The target is a DUF3227 domain-containing protein from a Thermoproteota archaeon.

Target sequence: MREDIMQDPVARKFNANFFEDMLANAVVETLEEILGSVATGAIIRMIAELNQSSRESALRDPKALHLGLLGLFGKEGKIIERRILQKLRNNVEAQIDVDGDFLEEIEKIGISYFML

Starting nanobody, numbered sequentially along the chain: EVQLVESGGGLVQPGGSLTLSCAASGFSISGQIMAWYRQAPGKKRELVAGIGTTGFTAYMDSVKGRFTISRDNAKNSVYLQMNSLRAEDTAVYYCATQRSLLGPRSEGLSSEPLWGQGTLVTVSS

Here is the predicted structure of the unmutated complex.
């Protein structure tokens, strides 16, 4: 359950796979809040098709997400990215600039958790 | 075979400088987060510095301004320039790598960190 993962990062093995799952959850939650469940499914499928990958893989790939969100939503894609970063910031100890570059901020989280 | 090999450790007086090198083989560091850790006798291994694929760097508080991490993807190597060394910096220094989410997901490396064997730095007056 998502709450168990988020309660105590020290109690869980942090690694790239854990971070990928955290990202995927943040993306789905953000899109559902903005667009609802049906549209979210369609958007994720379109991002996966653009990335030539599975939905699971696309959700865990920040480059695929960046290109897909900006390609599908243009300027509004950056607003979605900001919301994704906000959700990640709530769940990590790293200093995240939600208005910063999406890919750069994602990697800052990885460095912070790898280094813990 | 996949490995990290540290070099450049040695004996140095307080206030001196050393450059540590970490050469990677069997994989490309271009998709990797790279880091230096150290472990002094009887102490926990601790992070010294990290560097991402975008060039973002992070340092532990006690080494900020004295140590500089850098990477050279063309040489498949990472460096730690250590200046103004103190007795407290005495430790075995380890290079480490982990997949960046910005790197290819199909990299042959596991999600677990890969570590080198270490290089000893002794700071003694």
């Amino acid at each position: 359950m998502r709450e168990d993962i988020m309660q105590d990062p020290v109690a869980r093995k942090f690694n790239a796979n854990f971070f990928e799952d955290m990202l995927a959850n943040a993306v789905v939650e953000t899109l559902e809040e903005i667009l609802g469940s049906v549209a979210t499914g369609a958007i994720i499928r379109m991002i996966a098709e653009l990335n030539q990958s599975s939905r699971e893989s696309a959700l865990r790939d920040p480059k695929a997400l960046h290109l897909g969100l900006l390609g599908l939503f243009g300027k509004e894609g950056k607003i979605i990215e900001r919301r994704i970063l906000q959700k990640l910031r709530n769940n990590v100890e790293a200093q995240i600039d939600v208005d910063g570059d999406f890919l750069e901020e994602i990697e800052k989280i990885g460095i912070s958790y790898f280094m813990l | 075979e996949v490995q990290l090999v540290e070099s450049g450790g040695g004996l140095v007086q307080p206030g001196g400088s050393l450059t540590l090198s970490c050469a990677a083989s069997g994989f490309s560091i271009s998709g990797q987060i790279m880091a230096w850790y150290r472990q002094a006798p009887g102490k926990k291994r601790e992070l010294v510095a990290g560097i991402g694929t975008t060039g973002f760097t992070a340092y532990m508080d006690s080494v900020k301004g004295r140590f500089t991490i850098s990477r050279d993807n063309a040489k498949n190597s990472v460096y730690l320039q250590m200046n103004s060394l103190r007795a407290e910096d005495t430790a075995v220094y380890y290079c480490a790598t982990q997949r960046s989410l910005l790197g290819p997901r199909s990299e042959g490396l596991s999600s677990e960190p890969l570590w080198g064997q270490g290089t000893l730095v002794t700071v003694s007056s």

Every effect on binding described here comes from computation, as do the structures, and none has been measured.

## Variant 1: P104L

The swap P104L, in the binder's CDR3, gives a large predicted loss. P104 has no steady contact with the target, yet with leucine the model cannot place the binder reliably. Lost contacts do not explain this, though proline's rigid ring may help shape the loop in this design. The starting sequence remains the current lead.

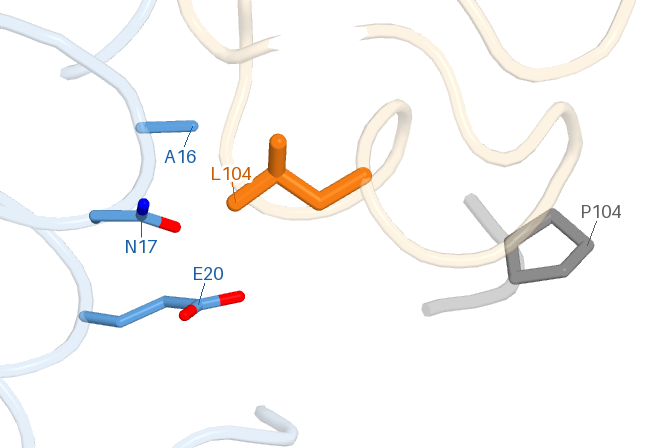
P104L laid onto the earlier pose, with the old side chain in gray, the new one in orange and target A16, N17 and E20 in blue. Each close-up shows one of several predicted models, with close polar atoms joined by dashes; a bond that most other predictions lack is treated as absent in the text.

## Variant 2: F56E

F56E, in CDR2, is computed to be strongly unfavorable. The phenylalanine rests against target K108 and I111, whereas the glutamate variant finds no dependable binding position. A carboxylate could pair with lysine, but this patch probably favors a nonpolar partner for the isoleucine and the lysine's hydrocarbon stem. The swap is dropped.

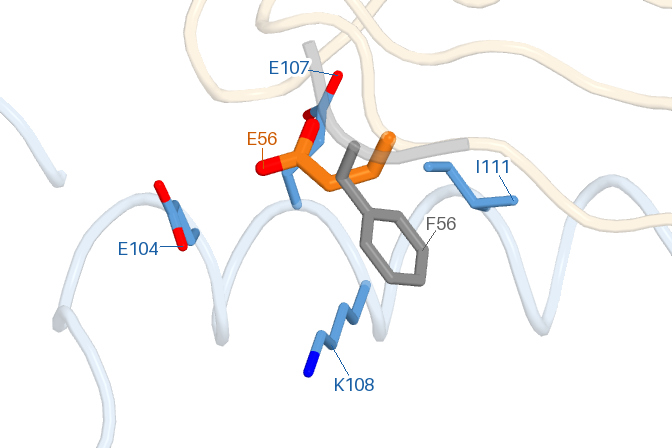
F56E beside target E104, E107, K108 and I111.

## Variant 3: F56I

With F56I at the same position, predicted affinity rises, and this variant becomes the current lead. Isoleucine keeps the contact with target K108 but not the one with I111, so the contacts alone do not explain the gain. A compact, branched side chain may fit more easily than the ring while keeping the site nonpolar.

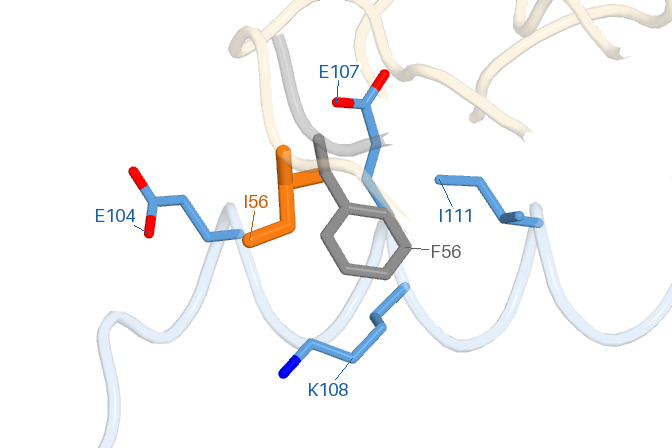
F56I beside target E104, E107, K108 and I111.

## Variant 4: P104L with I56

P104L, now on the design carrying I56, is expected to hurt and is not kept. Neither proline nor leucine touches the target steadily. Elsewhere, binder R99 loses a hydrogen bond to target N17, and binder P113 leaves target F114. This suggests that replacing the proline disturbs other parts of CDR3 without adding anything in return.

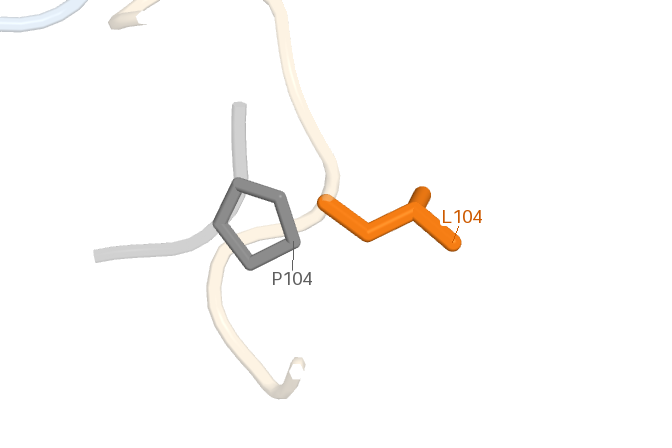
P104L, with no target residue close enough to draw.

## Variant 5: G31D

G31D, in CDR1, makes the nanobody less likely to bind, by the model. Position 31 has no lasting target contact before or after, but the binder shifts. Its R99 loses the hydrogen bond to target N17 and the salt bridge to E20, while its L101 trades target E20 for G110. Glycine may allow a backbone shape that suits aspartate poorly. G31 stays.

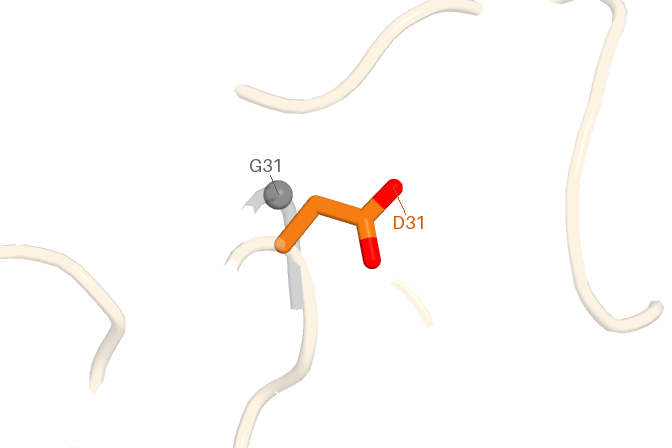
G31D, with no target residue near enough to show.

## Variant 6: R99Y

Predicted affinity falls sharply with R99Y in CDR3, so the current lead is unchanged. Tyrosine still touches target A16, but arginine's hydrogen bond to N17 and salt bridge to E20 disappear. Binder I33 also loses target G110 and F114, and binder A35 loses F114. A new hydrogen bond from binder R105 to the backbone of target R60 does not compensate. In this pose, a neutral ring seems a poor substitute for a positive charge beside E20.

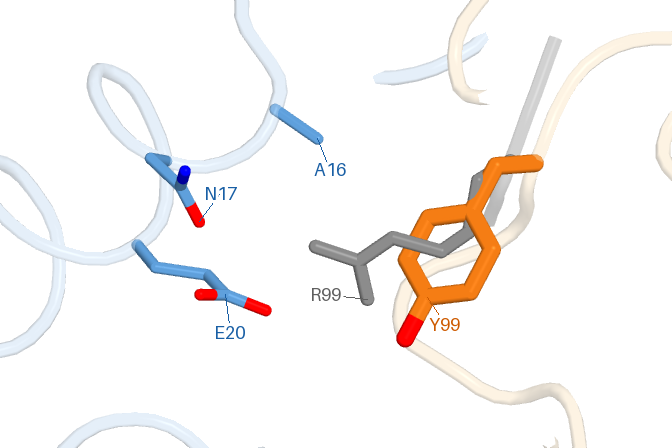
R99Y with target A16, N17 and E20.

## Variant 7: R105Y

R105Y, further along CDR3, brings a large predicted loss and is set aside. The arginine forms a salt bridge with target E20, while tyrosine finds no steady partner. The binder shifts, separating its A35 from target F114, its R99 from target N17 and its L101 from target A16. The charge pair probably helps hold the whole loop in place.

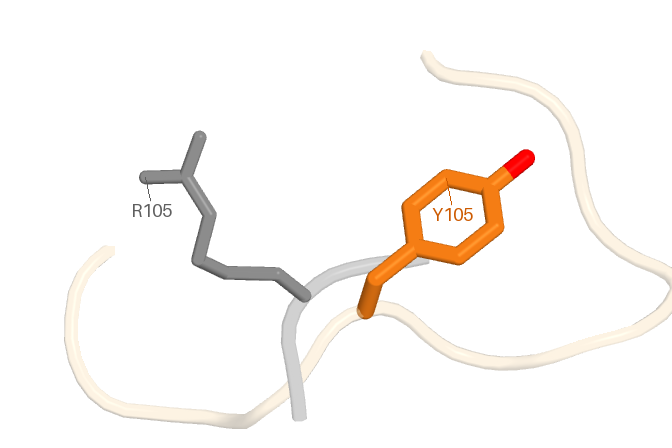
R105Y, with the old binder laid onto the new pose and no target residue close enough to draw.

## Variant 8: T54Y

The CDR2 swap T54Y is expected to hurt badly. Threonine lies against target E104 and hydrogen-bonds to target E107 through both backbone and side chain. With tyrosine, no reliable complex emerges. Its hydroxyl sits much farther from the backbone, so it probably cannot reproduce that close arrangement, and the ring may crowd the site. T54 is retained.

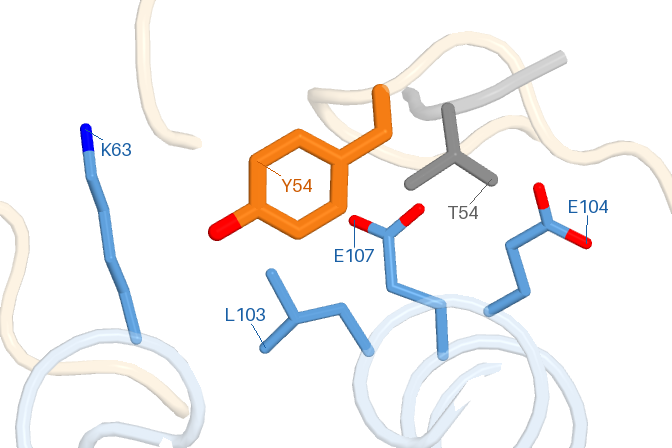
T54Y among target K63, L103, E104 and E107.

## Variant 9: G50Y and S111G

Together, G50Y in CDR2 and S111G in CDR3 are computed to be favorable, and both enter the current lead. Binder G50 only grazes target I111, whereas tyrosine settles against it. Binder position 111 gives up a faint contact with target N15.

The pose shifts as well. Binder I33 gains target E107 and M115 while leaving G110 and F114, binder Q98 gains M115, and binder A35 loses F114. The ring plausibly fills space over a nonpolar patch, but neither swap is tested alone, so the gain belongs to the pair.

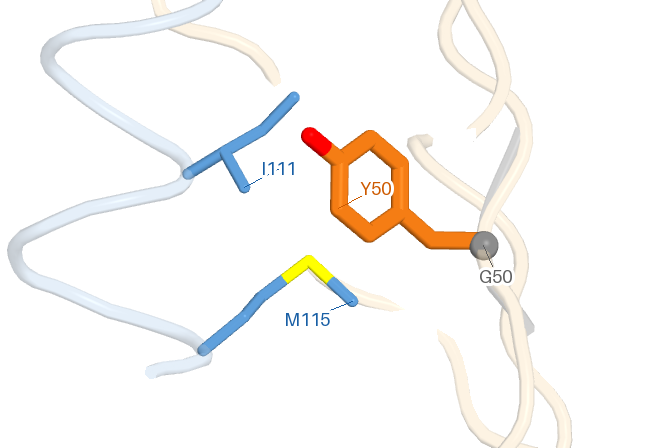
G50Y near target I111 and M115, with the old binder laid onto the new pose.

## Variant 10: P104L with Y50 and G111

On this background, P104L leaves predicted affinity about the same. Neither residue makes a steady target contact. Proline seems to matter less after the paired swaps, but leucine offers no clear advantage, and the current lead keeps P104.

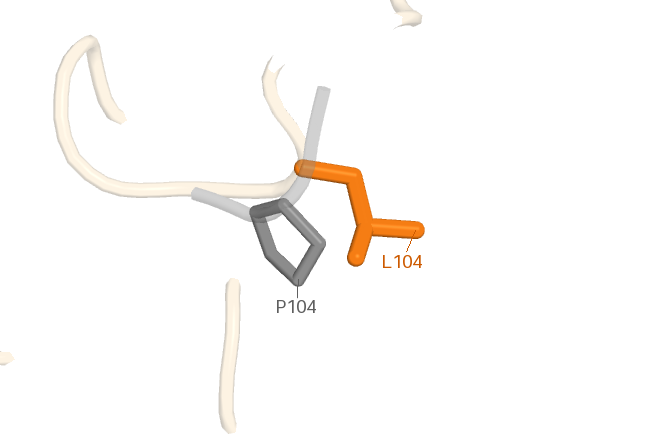
P104L, with no target residue within drawing range.

## Variant 11: G103S

G103S, in CDR3, yields a predicted gain and is carried forward. Neither glycine nor serine engages the target consistently, so the contacts offer no explanation. Serine permits fewer backbone conformations than glycine and may steady the loop in a useful shape.

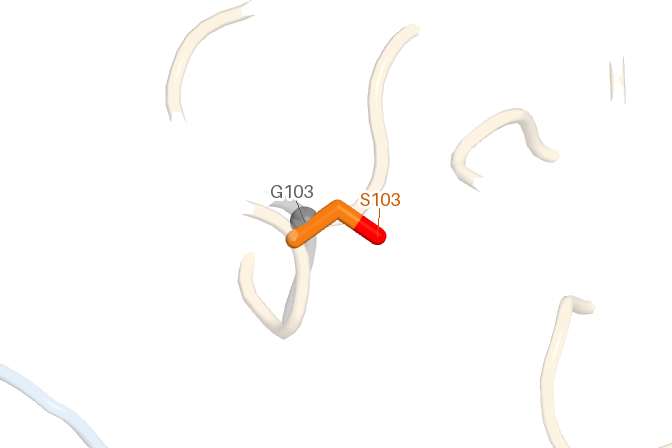
G103S, with no target residue close enough to show.

## Variant 12: L102F and P113R

The CDR3 swaps L102F and P113R make binding much less likely, by the model, and neither is kept. Phenylalanine touches the same target residues as leucine: P62, L103, I106 and E107. Arginine just brushes target F114 and M115, where proline has no steady contact in the current lead.

Binder T54 gains a contact with target E107, but binder I33 loses that residue and binder L101 loses target I109 and G110. The larger ring may displace its neighbors, or removing proline may loosen the loop. This variant cannot separate the two effects.

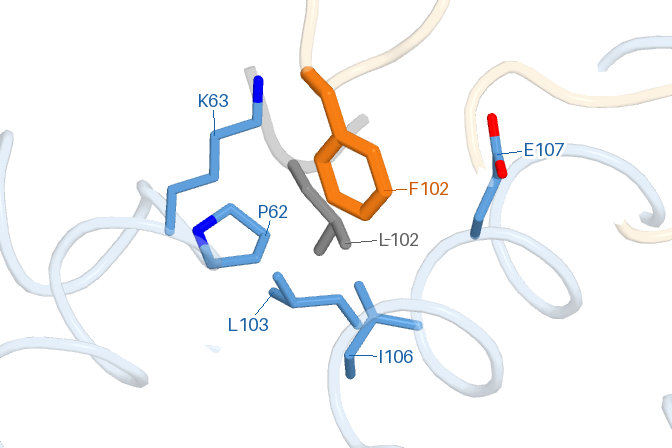
L102F among target P62, K63, L103, I106 and E107.

## Variant 13: P104L with S103

Placed next to S103, P104L is expected to help, and the variant becomes the current lead. Where proline has no steady contact, leucine now lies against target A16 and E20. Binder Y50 adds target M115, and binder R105 adds target R60 and D61, although binder Q98 leaves F114 and binder L101 leaves A16.

Only G103S distinguishes this background from that of variant 10, where the same swap is neutral. Serine may therefore set the loop so that leucine can reach the target.

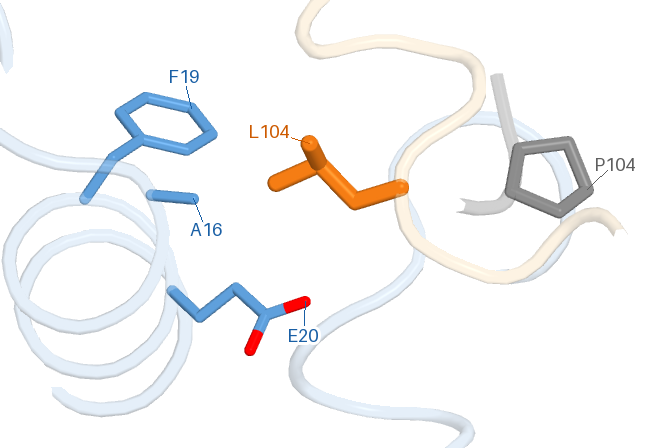
P104L beside target A16, F19 and E20.

## Variant 14: L102K

L102K, in CDR3, is computed to be highly unfavorable and is discarded. Leucine nestles among target P62, L103, I106 and E107, while the lysine variant has no trustworthy placement. Despite the nearby glutamate, this site is mostly nonpolar, and burying a charge there is probably costly.

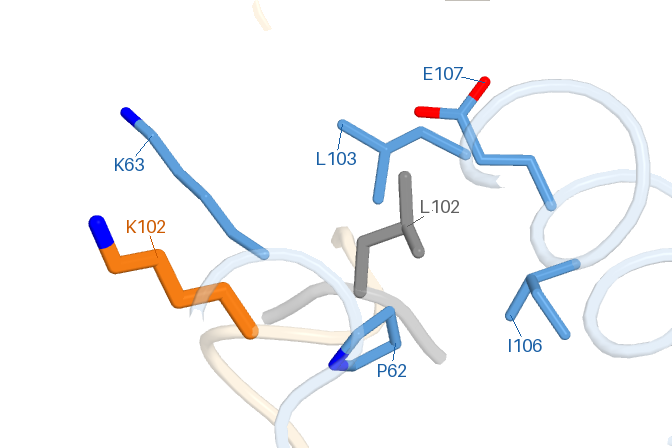
L102K with target P62, K63, L103, I106 and E107.

## Variant 15: L102S

A large predicted loss follows L102S, leaving the current lead as it is. The model again fails to settle on a bound arrangement. Serine is small and polar, and probably cannot cover the surface that leucine occupies across target P62, L103, I106 and E107.

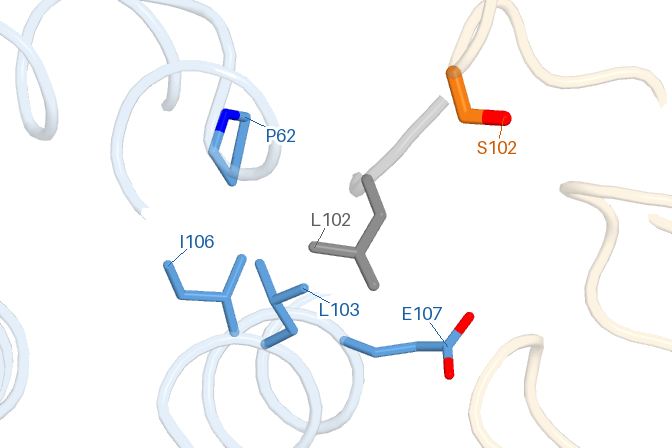
L102S laid onto the earlier pose, near target P62, L103, I106 and E107.

## Variant 16: L102Y

With L102Y, predicted affinity falls steeply, and leucine stays. The binder takes a different pose, in which tyrosine touches target N90 instead of the site around P62 and I106. The ring and its hydroxyl may be too bulky or too polar for that site. Taken together, the swaps here suggest a need for both leucine's size and its nonpolar character.

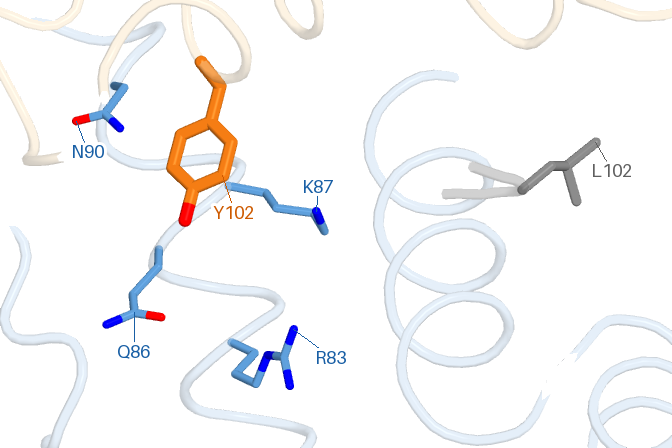
L102Y near target R83, Q86, K87 and N90, with the old binder laid onto the new pose.

## The resulting design

The best design overall is variant 13, which carries G50Y, F56I, G103S, P104L and S111G. It shows a large predicted gain over the starting nanobody, and its interface is modelled with confidence.

Final sequence: EVQLVESGGGLVQPGGSLTLSCAASGFSISGQIMAWYRQAPGKKRELVAYIGTTGITAYMDSVKGRFTISRDNAKNSVYLQMNSLRAEDTAVYYCATQRSLLSLRSEGLSGEPLWGQGTLVTVSS

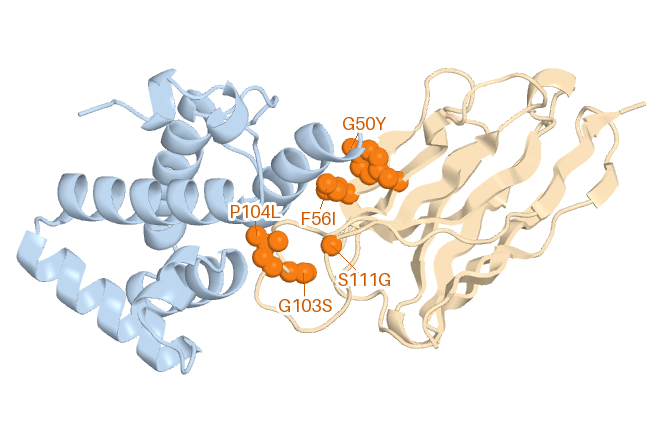
The whole final complex, with the target in pale blue, the binder in pale orange and the side chains that differ from the start as orange spheres.

## What this target wants from a binder

The predictions favor small hydrogen-bonding side chains around target E107, supplied by binder T53, T54 and S100. Of these, only T54 is varied, and tyrosine there is computed to be strongly unfavorable.

Along the same target helix, the model favors nonpolar cover. Binder I33 and Y50 meet target I111 and M115, and binder Q98 also rests on M115. In the final complex, binder I56 spans target E104, E107, K108 and I111. Isoleucine is preferred to phenylalanine at that position, and glutamate is best avoided. The predicted benefit of Y50 is known only together with G111.

In CDR3, leucines carry much of the modelled interface. Binder L101 meets target F19, I109 and G110, while binder L102 fills the site formed by target P62, L103, I106 and E107. Lysine, serine and tyrosine at 102 each bring a large predicted loss, as does phenylalanine when paired with P113R.

Near target E20, the predictions favor positive charge. Binder R105 supplies the salt bridge in the final design. Binder R99 forms one in earlier designs, where tyrosine at either position is expected to hurt badly, and an aspartate at binder position 31 also disrupts the R99 pairing.

Loop residues without steady target contacts still matter to the model. Leucine at binder position 104 is unfavorable or neutral until S103 is present, so the predictions favor keeping S103 and L104 together.